User: The target is a PAAR domain-containing protein from Enterobacterales.

Target sequence: MKINSQQVEGLMQQYTNGLTPSVLASFKNPFSAEQRQIFNSHVEEMKDRSLVAIWRFATAGSLTRNGGKIEQASANDSFTLEDGSKVNRAMVGDYVVYPDGTRTRIISGSGSAATNGNGVSFALVGSQLDNGDVIISTPQDFALLCQLDNSPAMPANFLTPVAL

Starting minibinder sequence: MEEEVKENLLKDIAKELIERIKSKDPEEIKEKKDEIRGISFLISSFAQKYGFKIKSLDAYLSKFKK

Here is the predicted structure of the unmutated complex.
């Protein structure tokens, strides 16, 4: 299943447009001169890099290809959606519930690229379920993982099914 | 440029994200959508480039608890 790749064109501009000089100057945490140089260099480099892939974080309200929905998401992280509602981030091991009341577990996710404090990885659009289904949507539009051209590959456990 | 300097920079960028998303005003979050998305993208791209793990927001938030 193809995840997010069909919208990669133009996404770099979309994701970097909000990083105006005024926004960058508003940061409350003072960077050292060395950190400022690294930060500015990275921002400038992104203008010339290509996104190879993105994976958006799944939350409560995420849907699956075969009609399931994440109803209970166990991470303590939450996102406030544009309508004011809050949804928690989903994790590997969380359940997807189907209209007939059956459920299955999320078995792949971010791996060591992103984890909670206990080392449990997060679910993504594209995560597999134990029954062969896959997460296809997420209601949040802020947080993602990306793969850049000419950068290290994602960890070997990225999107790799785990035994639960 | 040492790995520790870069990791501390990532943490500070994450704190900027946290400051903006912990606002209790949905209209402020809506108005700052592009800014929040951009900061989140910087966190992901920077971590991916240098091989750092992205931690949960709760892990970063625990350092602001009184």
């Amino acid at each position: 299943m193809k995840i997010n790749s069909q919208q990669v064109e133009g996404l770099m501009q979309q994701y970097t447009n909000g990083l105006t000089p005024s926004v960058l100057a508003s940061f409350k945490n003072p960077f050292s001169a060395e950190q400022r140089q690294i930060f500015n260099s990275h921002v400038e480099e992104m203008k010339d890099r290509s996104l190879v892939a993105i994976w958006r974080f799944a939350t409560a309200g995420s849907l699956t290809r075969n009609g399931g929905k994440i109803e209970q998401a166990s991470a303590n992280d939450s996102f406030t959606l544009e309508d004011g509602s809050k949804v928690n981030r989903a994790m590997v091991g969380d359940y997807v519930v189907y209209p007939d009341g059956t459920r299955t577990r999320i078995i792949s996710g971010s791996g060591s690229a992103a984890t909670n404090g206990n080392g449990v990885s997060f679910a993504l659009v594209g995560s597999q379920l134990d029954n062969g289904d896959v997460i296809i949507s997420t209601p949040q539009d802020f947080a993602l993982l990306c793969q850049l051209d000419n950068s290290p590959a994602m960890p070997a456990n990225f999107l790799t099914p785990v035994a639960l | 440029m040492e790995e520790e300097v870069k990791e501390n920079l990532l943490k500070d960028i994450a704190k900027e994200l946290i400051e903006r998303i912990k606002s209790k005003d949905p209209e402020e979050i809506k108005e700052k959508k592009d800014e929040i998305r951009g900061i989140s993208f910087l966190i992901s791209s920077f971590a991916q480039k240098y091989g750092f793990k992205i931690k949960s927001l709760d892990a970063y938030l625990s350092k602001f608890k009184k």

All structures and binding outcomes here are computational predictions, and none has been measured.

What does A59->E do in the binder's third helix?

Model: This change is computed to be favorable, and the variant becomes the parent sequence. Alanine has no consistent target contact, whereas glutamate just reaches the target loop at T115, N116 and G117. Binder K53 also gains contact with target A114, while binder K33 and D58 lose their packing against target F142 and N76, respectively. A longer, polar side chain may suit this loop, though its contacts are light.

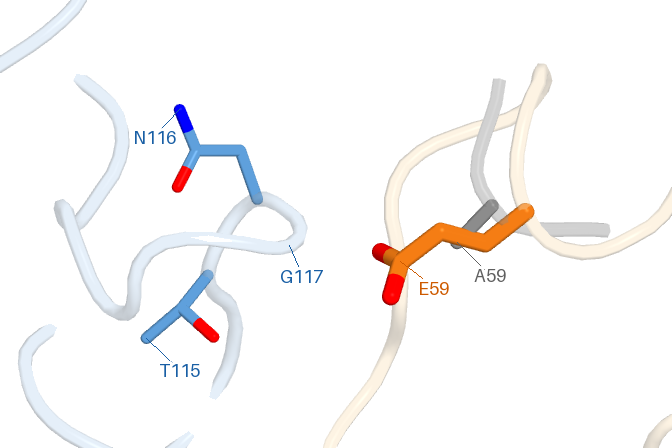
A59->E is shown with the old side chain in gray, the new one in orange, and target T115, N116 and G117 in blue. These views use one predicted model apiece and draw its polar contacts as dashes; a bond that most other predictions lack is treated as absent in the text.

User: What about E19->Q in the first helix?

Model: It is computed to be neutral, so the parent sequence keeps E19. Glutamate only grazes target K28, and glutamine has no lasting partner, which suggests that this charge contributes little.

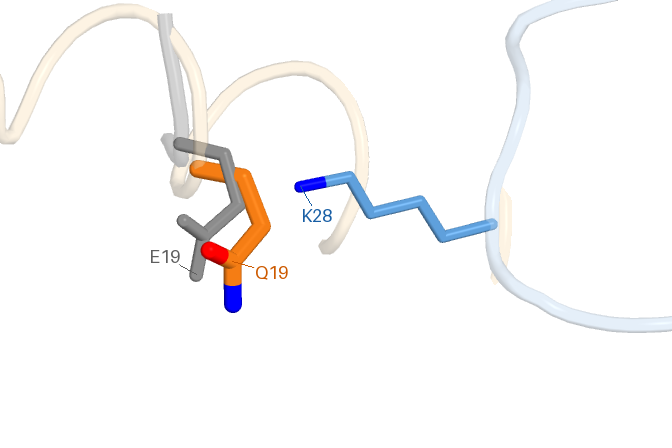
E19->Q is shown beside target K28.

User: How does F52->V fare, in the loop after the second helix?

Model: The computed result is essentially unchanged, and F52 stays. Either residue merely brushes target A113, so the aromatic ring seems to add little to the interface. A few contacts shift elsewhere without a net effect.

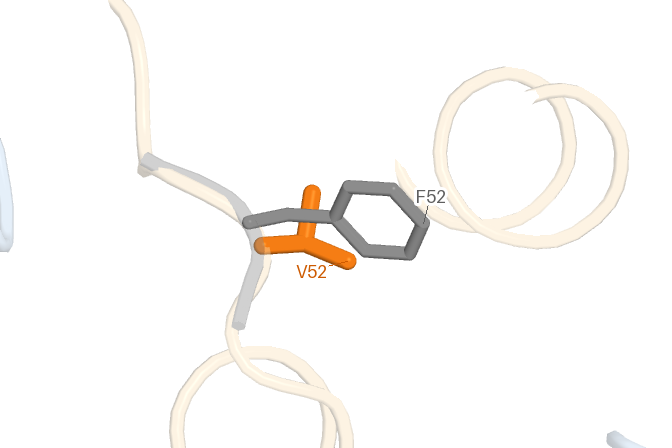
The binder's F52->V change is shown in close-up.

User: And its neighbor, K53->Y?

Model: That variant is computed to be unfavorable and is set aside. Lysine lies against target A114 and T115 and hydrogen-bonds to T115. Tyrosine rests on target S112 and A113 instead, without that bond. The flexible, amine-tipped lysine probably fits this loop better than a rigid ring.

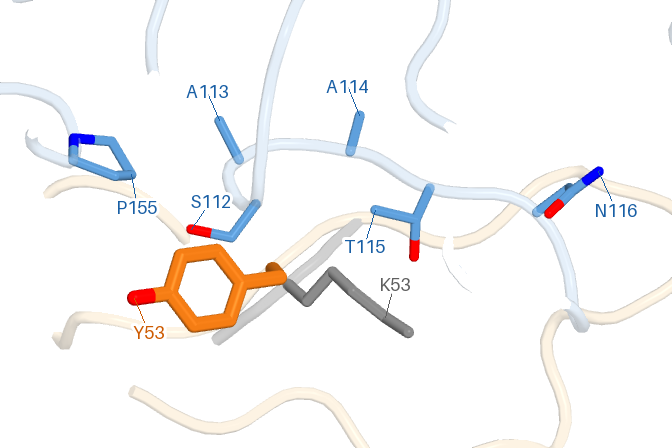
K53->Y is shown with target S112 through N116 and P155.

User: What happens with the charge reversal E16->K in the first helix?

Model: The reversal is computed to be unfavorable, so E16 remains. Glutamate hydrogen-bonds to the backbone of target K28 and N29. Lysine keeps the contact with target F27 but bonds to the backbone of S26 instead. A carboxylate accepts hydrogen bonds from backbone NH groups, which lysine's side chain cannot do, and that may explain the cost.

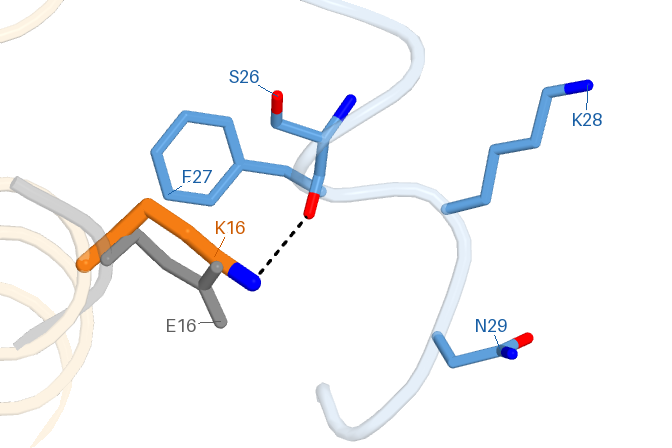
E16->K is shown alongside target S26, F27, K28 and N29.

User: What does E35->D do in the second helix?

Model: It is computed to be strongly unfavorable, and the parent sequence stands. Both acids touch target V23. Elsewhere, binder Q48 gains contact with target S151 and binder K53 loses target A114. Aspartate is shorter and less suited to helices, but the contacts do not explain so large a drop.

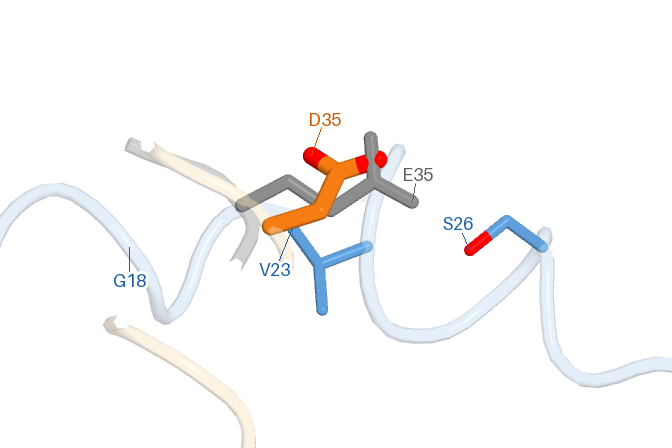
E35->D is shown with target G18, V23 and S26.

User: How about L57->F in the third helix?

Model: Phenylalanine is computed to be favorable here and joins E59 in the parent sequence. Like leucine, it sits against target D77 and hydrogen-bonds to it through the binder backbone, but it also reaches target F79. Contact between the two aromatic residues plausibly supplies the gain. The backbone of binder S23 also gains a hydrogen bond to target T80, while binder R20 loses contact with target F27.

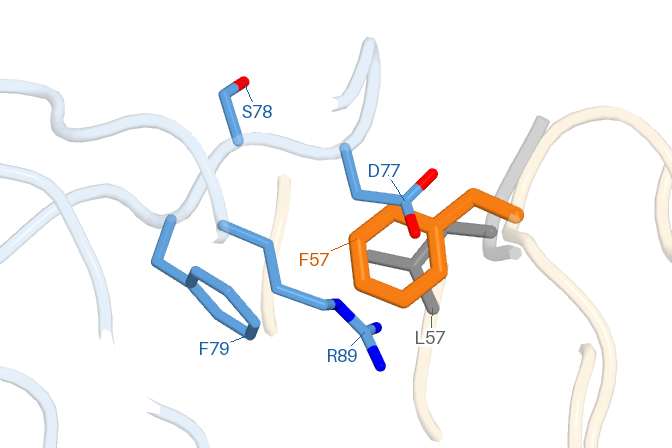
L57->F is shown with target D77, S78, F79 and R89.

User: What comes of F46->P in the second helix?

Model: This variant is computed to be highly unfavorable and is dropped. Phenylalanine rests against target I38 and H42, with a backbone hydrogen bond to H42. The proline variant has no reliably predicted bound arrangement, so its contacts cannot be compared. Proline removes the aromatic surface and lacks the backbone NH that a helix needs, and either could be responsible.

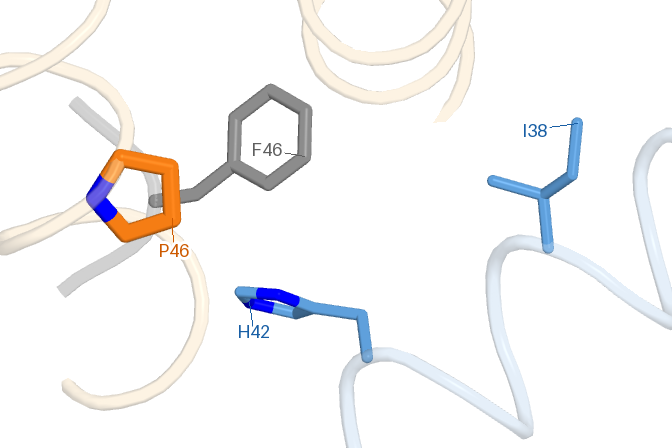
F46->P is shown near target I38 and H42.

User: Back at position 59, what does E59->I do?

Model: Isoleucine is computed to be strongly unfavorable, so E59 is retained. In the current parent sequence, glutamate contacts target G117 and hydrogen-bonds to its backbone. Isoleucine makes no stable contact, and binder K53 loses both its packing with target A114 and its bond to T115. Together with the alanine comparison, this suggests that a polar group reaching the loop matters more than added bulk.

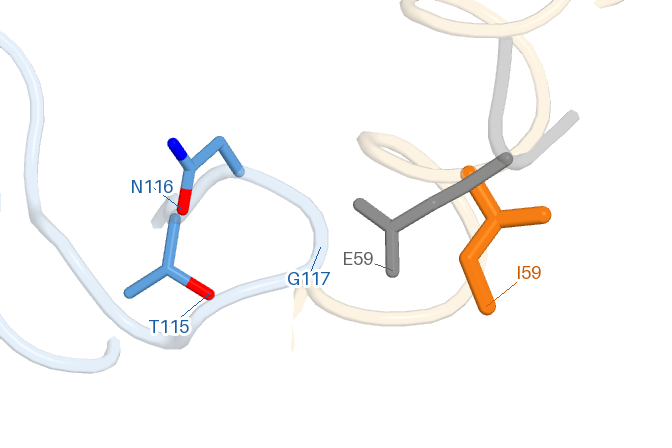
E59->I is shown with target T115, N116 and G117.

User: And I39->R in the second helix?

Model: The change is computed to be unfavorable by a wide margin, leaving I39 in place. Both residues contact target F27, and arginine adds a hydrogen bond to target S26. Despite some new packing elsewhere, binder V5 loses its contact with target E34 and its backbone bond to Q35, and binder D12 stops packing against target N29. The long, charged side chain may disturb how the first helix sits.

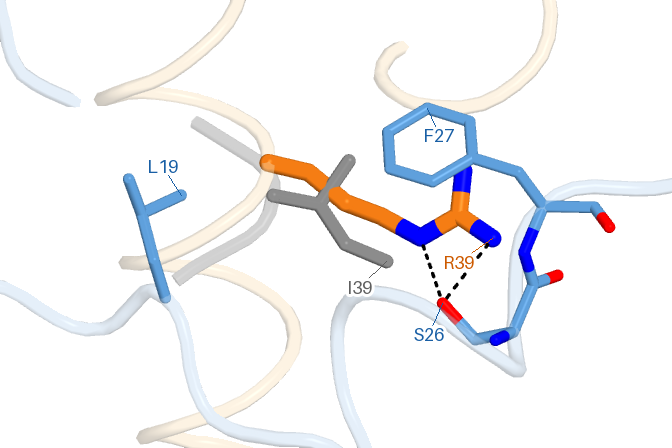
I39->R is shown among target L19, S26 and F27.

User: What is the result of N8->P in the first helix?

Model: It is computed to be very unfavorable and is not carried forward. Asparagine only skims target Q35, and proline has no consistent partner. Nearby contacts rearrange: binder L9, D12 and I13 gain some, while V5 and K6 lose interactions with target E34, Q35 and I38. Proline probably distorts the helix, which can matter even at a position with little contact of its own.

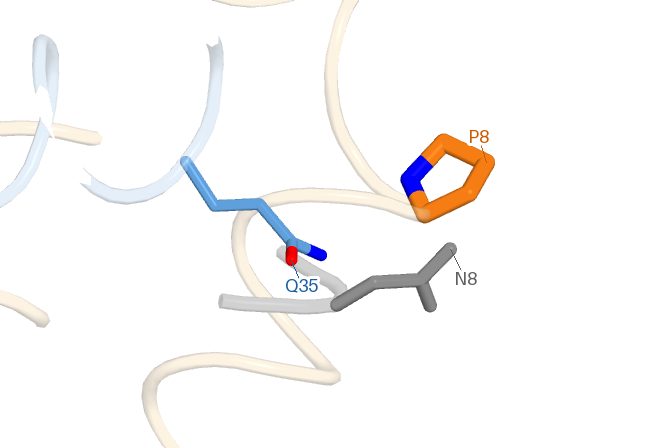
N8->P is shown beside target Q35.

User: How does K6->Y, in the same helix, compare?

Model: Tyrosine is computed to be unfavorable, so K6 stays. Both side chains lie against target I38, and no other contacts change, which leaves the loss unexplained.

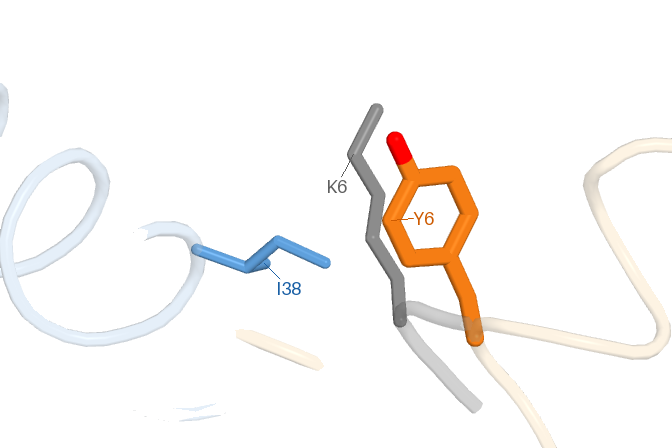
K6->Y is shown next to target I38.

User: What about R37->I in the second helix?

Model: This one is computed to be neutral, and the parent sequence keeps arginine. R37 contacts target Y15 and forms a salt bridge with D141, whereas isoleucine touches target Q14 and F142. Among other shifts, binder D34 gains a hydrogen bond to target Q14 and binder E16 loses one to target N29. The new contacts may offset those lost, including the salt bridge.

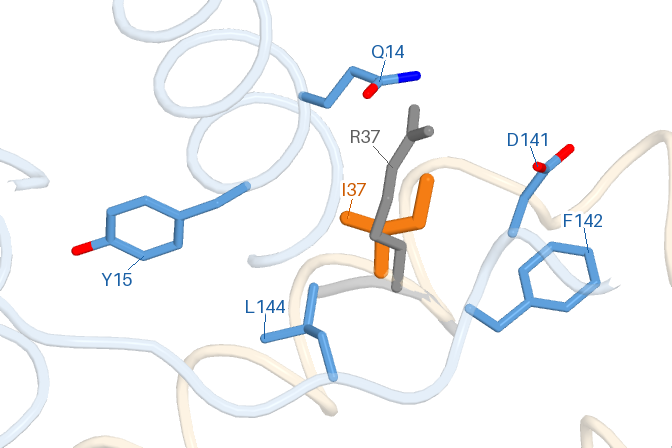
R37->I is shown with target Q14, Y15, D141, F142 and L144.

User: And the adjacent G38->I?

Model: It is computed to make no real difference, so G38 remains. Glycine is in faint contact with target Y15 and L19, while isoleucine settles against Y15 and G18. However, binder R37 loses target Y15 and binder F41 loses target T16, among other shifts. There appears to be room for a side chain, but filling it trades some contacts for others.

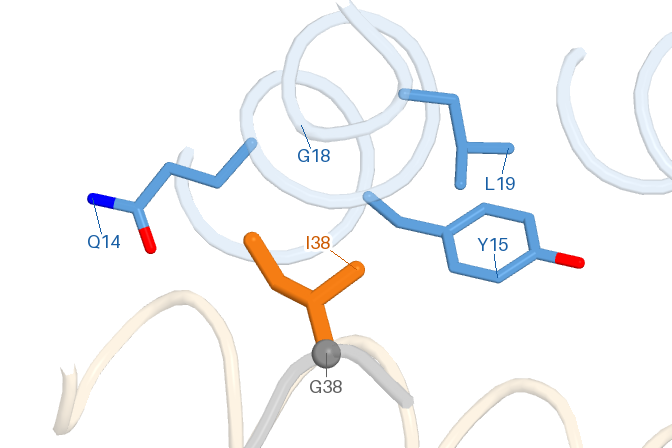
G38->I is shown with target Q14, Y15, G18 and L19.

User: What does D12->E do in the first helix?

Model: The longer acid is computed to be neutral and is not adopted. Both residues touch target N29 and bond to it through the binder backbone. Glutamate gives up aspartate's contact with target F31, apparently at little cost.

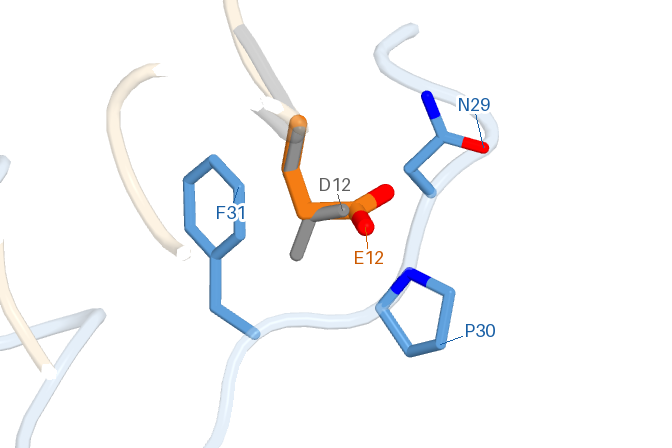
D12->E is shown alongside target N29, P30 and F31.

User: How does S40->I fare in the second helix?

Model: It is computed to be strongly unfavorable, and S40 is kept. Serine hydrogen-bonds to the backbone of target F142 and L144. Isoleucine touches F142 but has no hydroxyl to make those bonds. Binder I21 also loses target F79 and F142, and binder S23 loses its bond to target T80. A small polar residue likely allows a close approach that a branched hydrophobic one prevents.

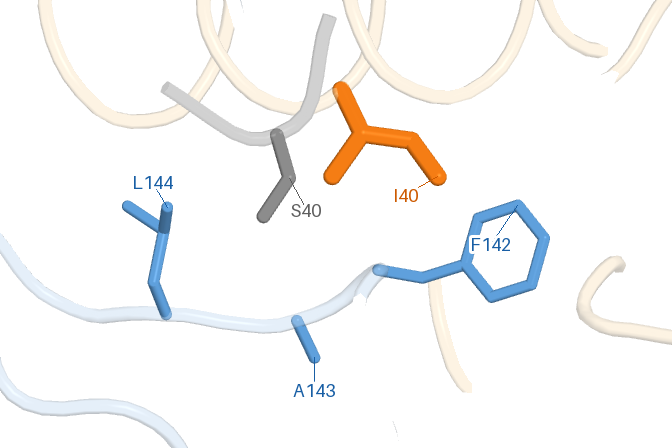
S40->I is shown with target F142, A143 and L144.

User: Which design comes out best overall?

Model: The best carries A59->E/L57->F, and its binding is computed to be far more favorable than that of the starting design, with a confidently predicted interface.

Its sequence is: MEEEVKENLLKDIAKELIERIKSKDPEEIKEKKDEIRGISFLISSFAQKYGFKIKSFDEYLSKFKK

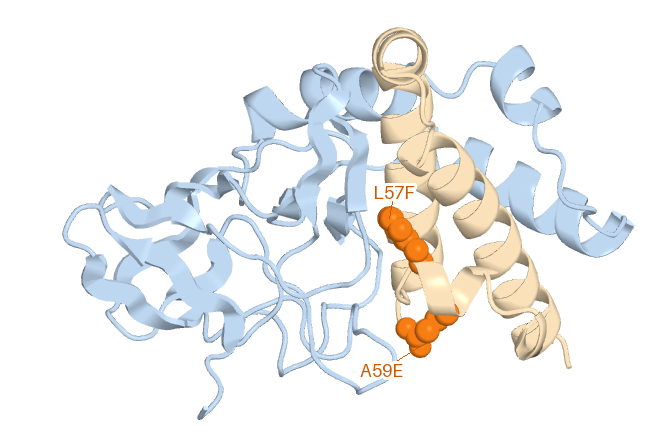
The whole final complex is shown with the target in pale blue, the binder in pale orange, and the changed side chains F57 and E59 as orange spheres.

User: What does this target want from a binder?

Model: The predictions favor a hydrophobic helical face supported by hydrogen bonds to the target's backbone. In the second helix, binder F41 nestles among target residues including Y15, M46 and L144, while L42 meets target L19 and F39, and F46 covers target I38 and H42. Binder L9 and I13 extend this surface around target F39. Of these, only F46 is varied, so the other roles rest on the modelled structure alone.

At the binder's edge, the predictions favor an aromatic residue at 57 to reach target F79, and glutamate at 59 to reach target G117. They also favor a small hydroxyl side chain at binder position 40, an acid at 16, lysine over tyrosine at 53, and hydrophobic isoleucine over arginine at 39. Binder E35 and K6 are preferred to their alternatives for less clear reasons, while positions 12, 19, 37, 38 and 52 each tolerate the one replacement tried.

The predictions argue against proline within the helices and against giving up the hydrogen bonds made by binder E16, S40, K53 and E59.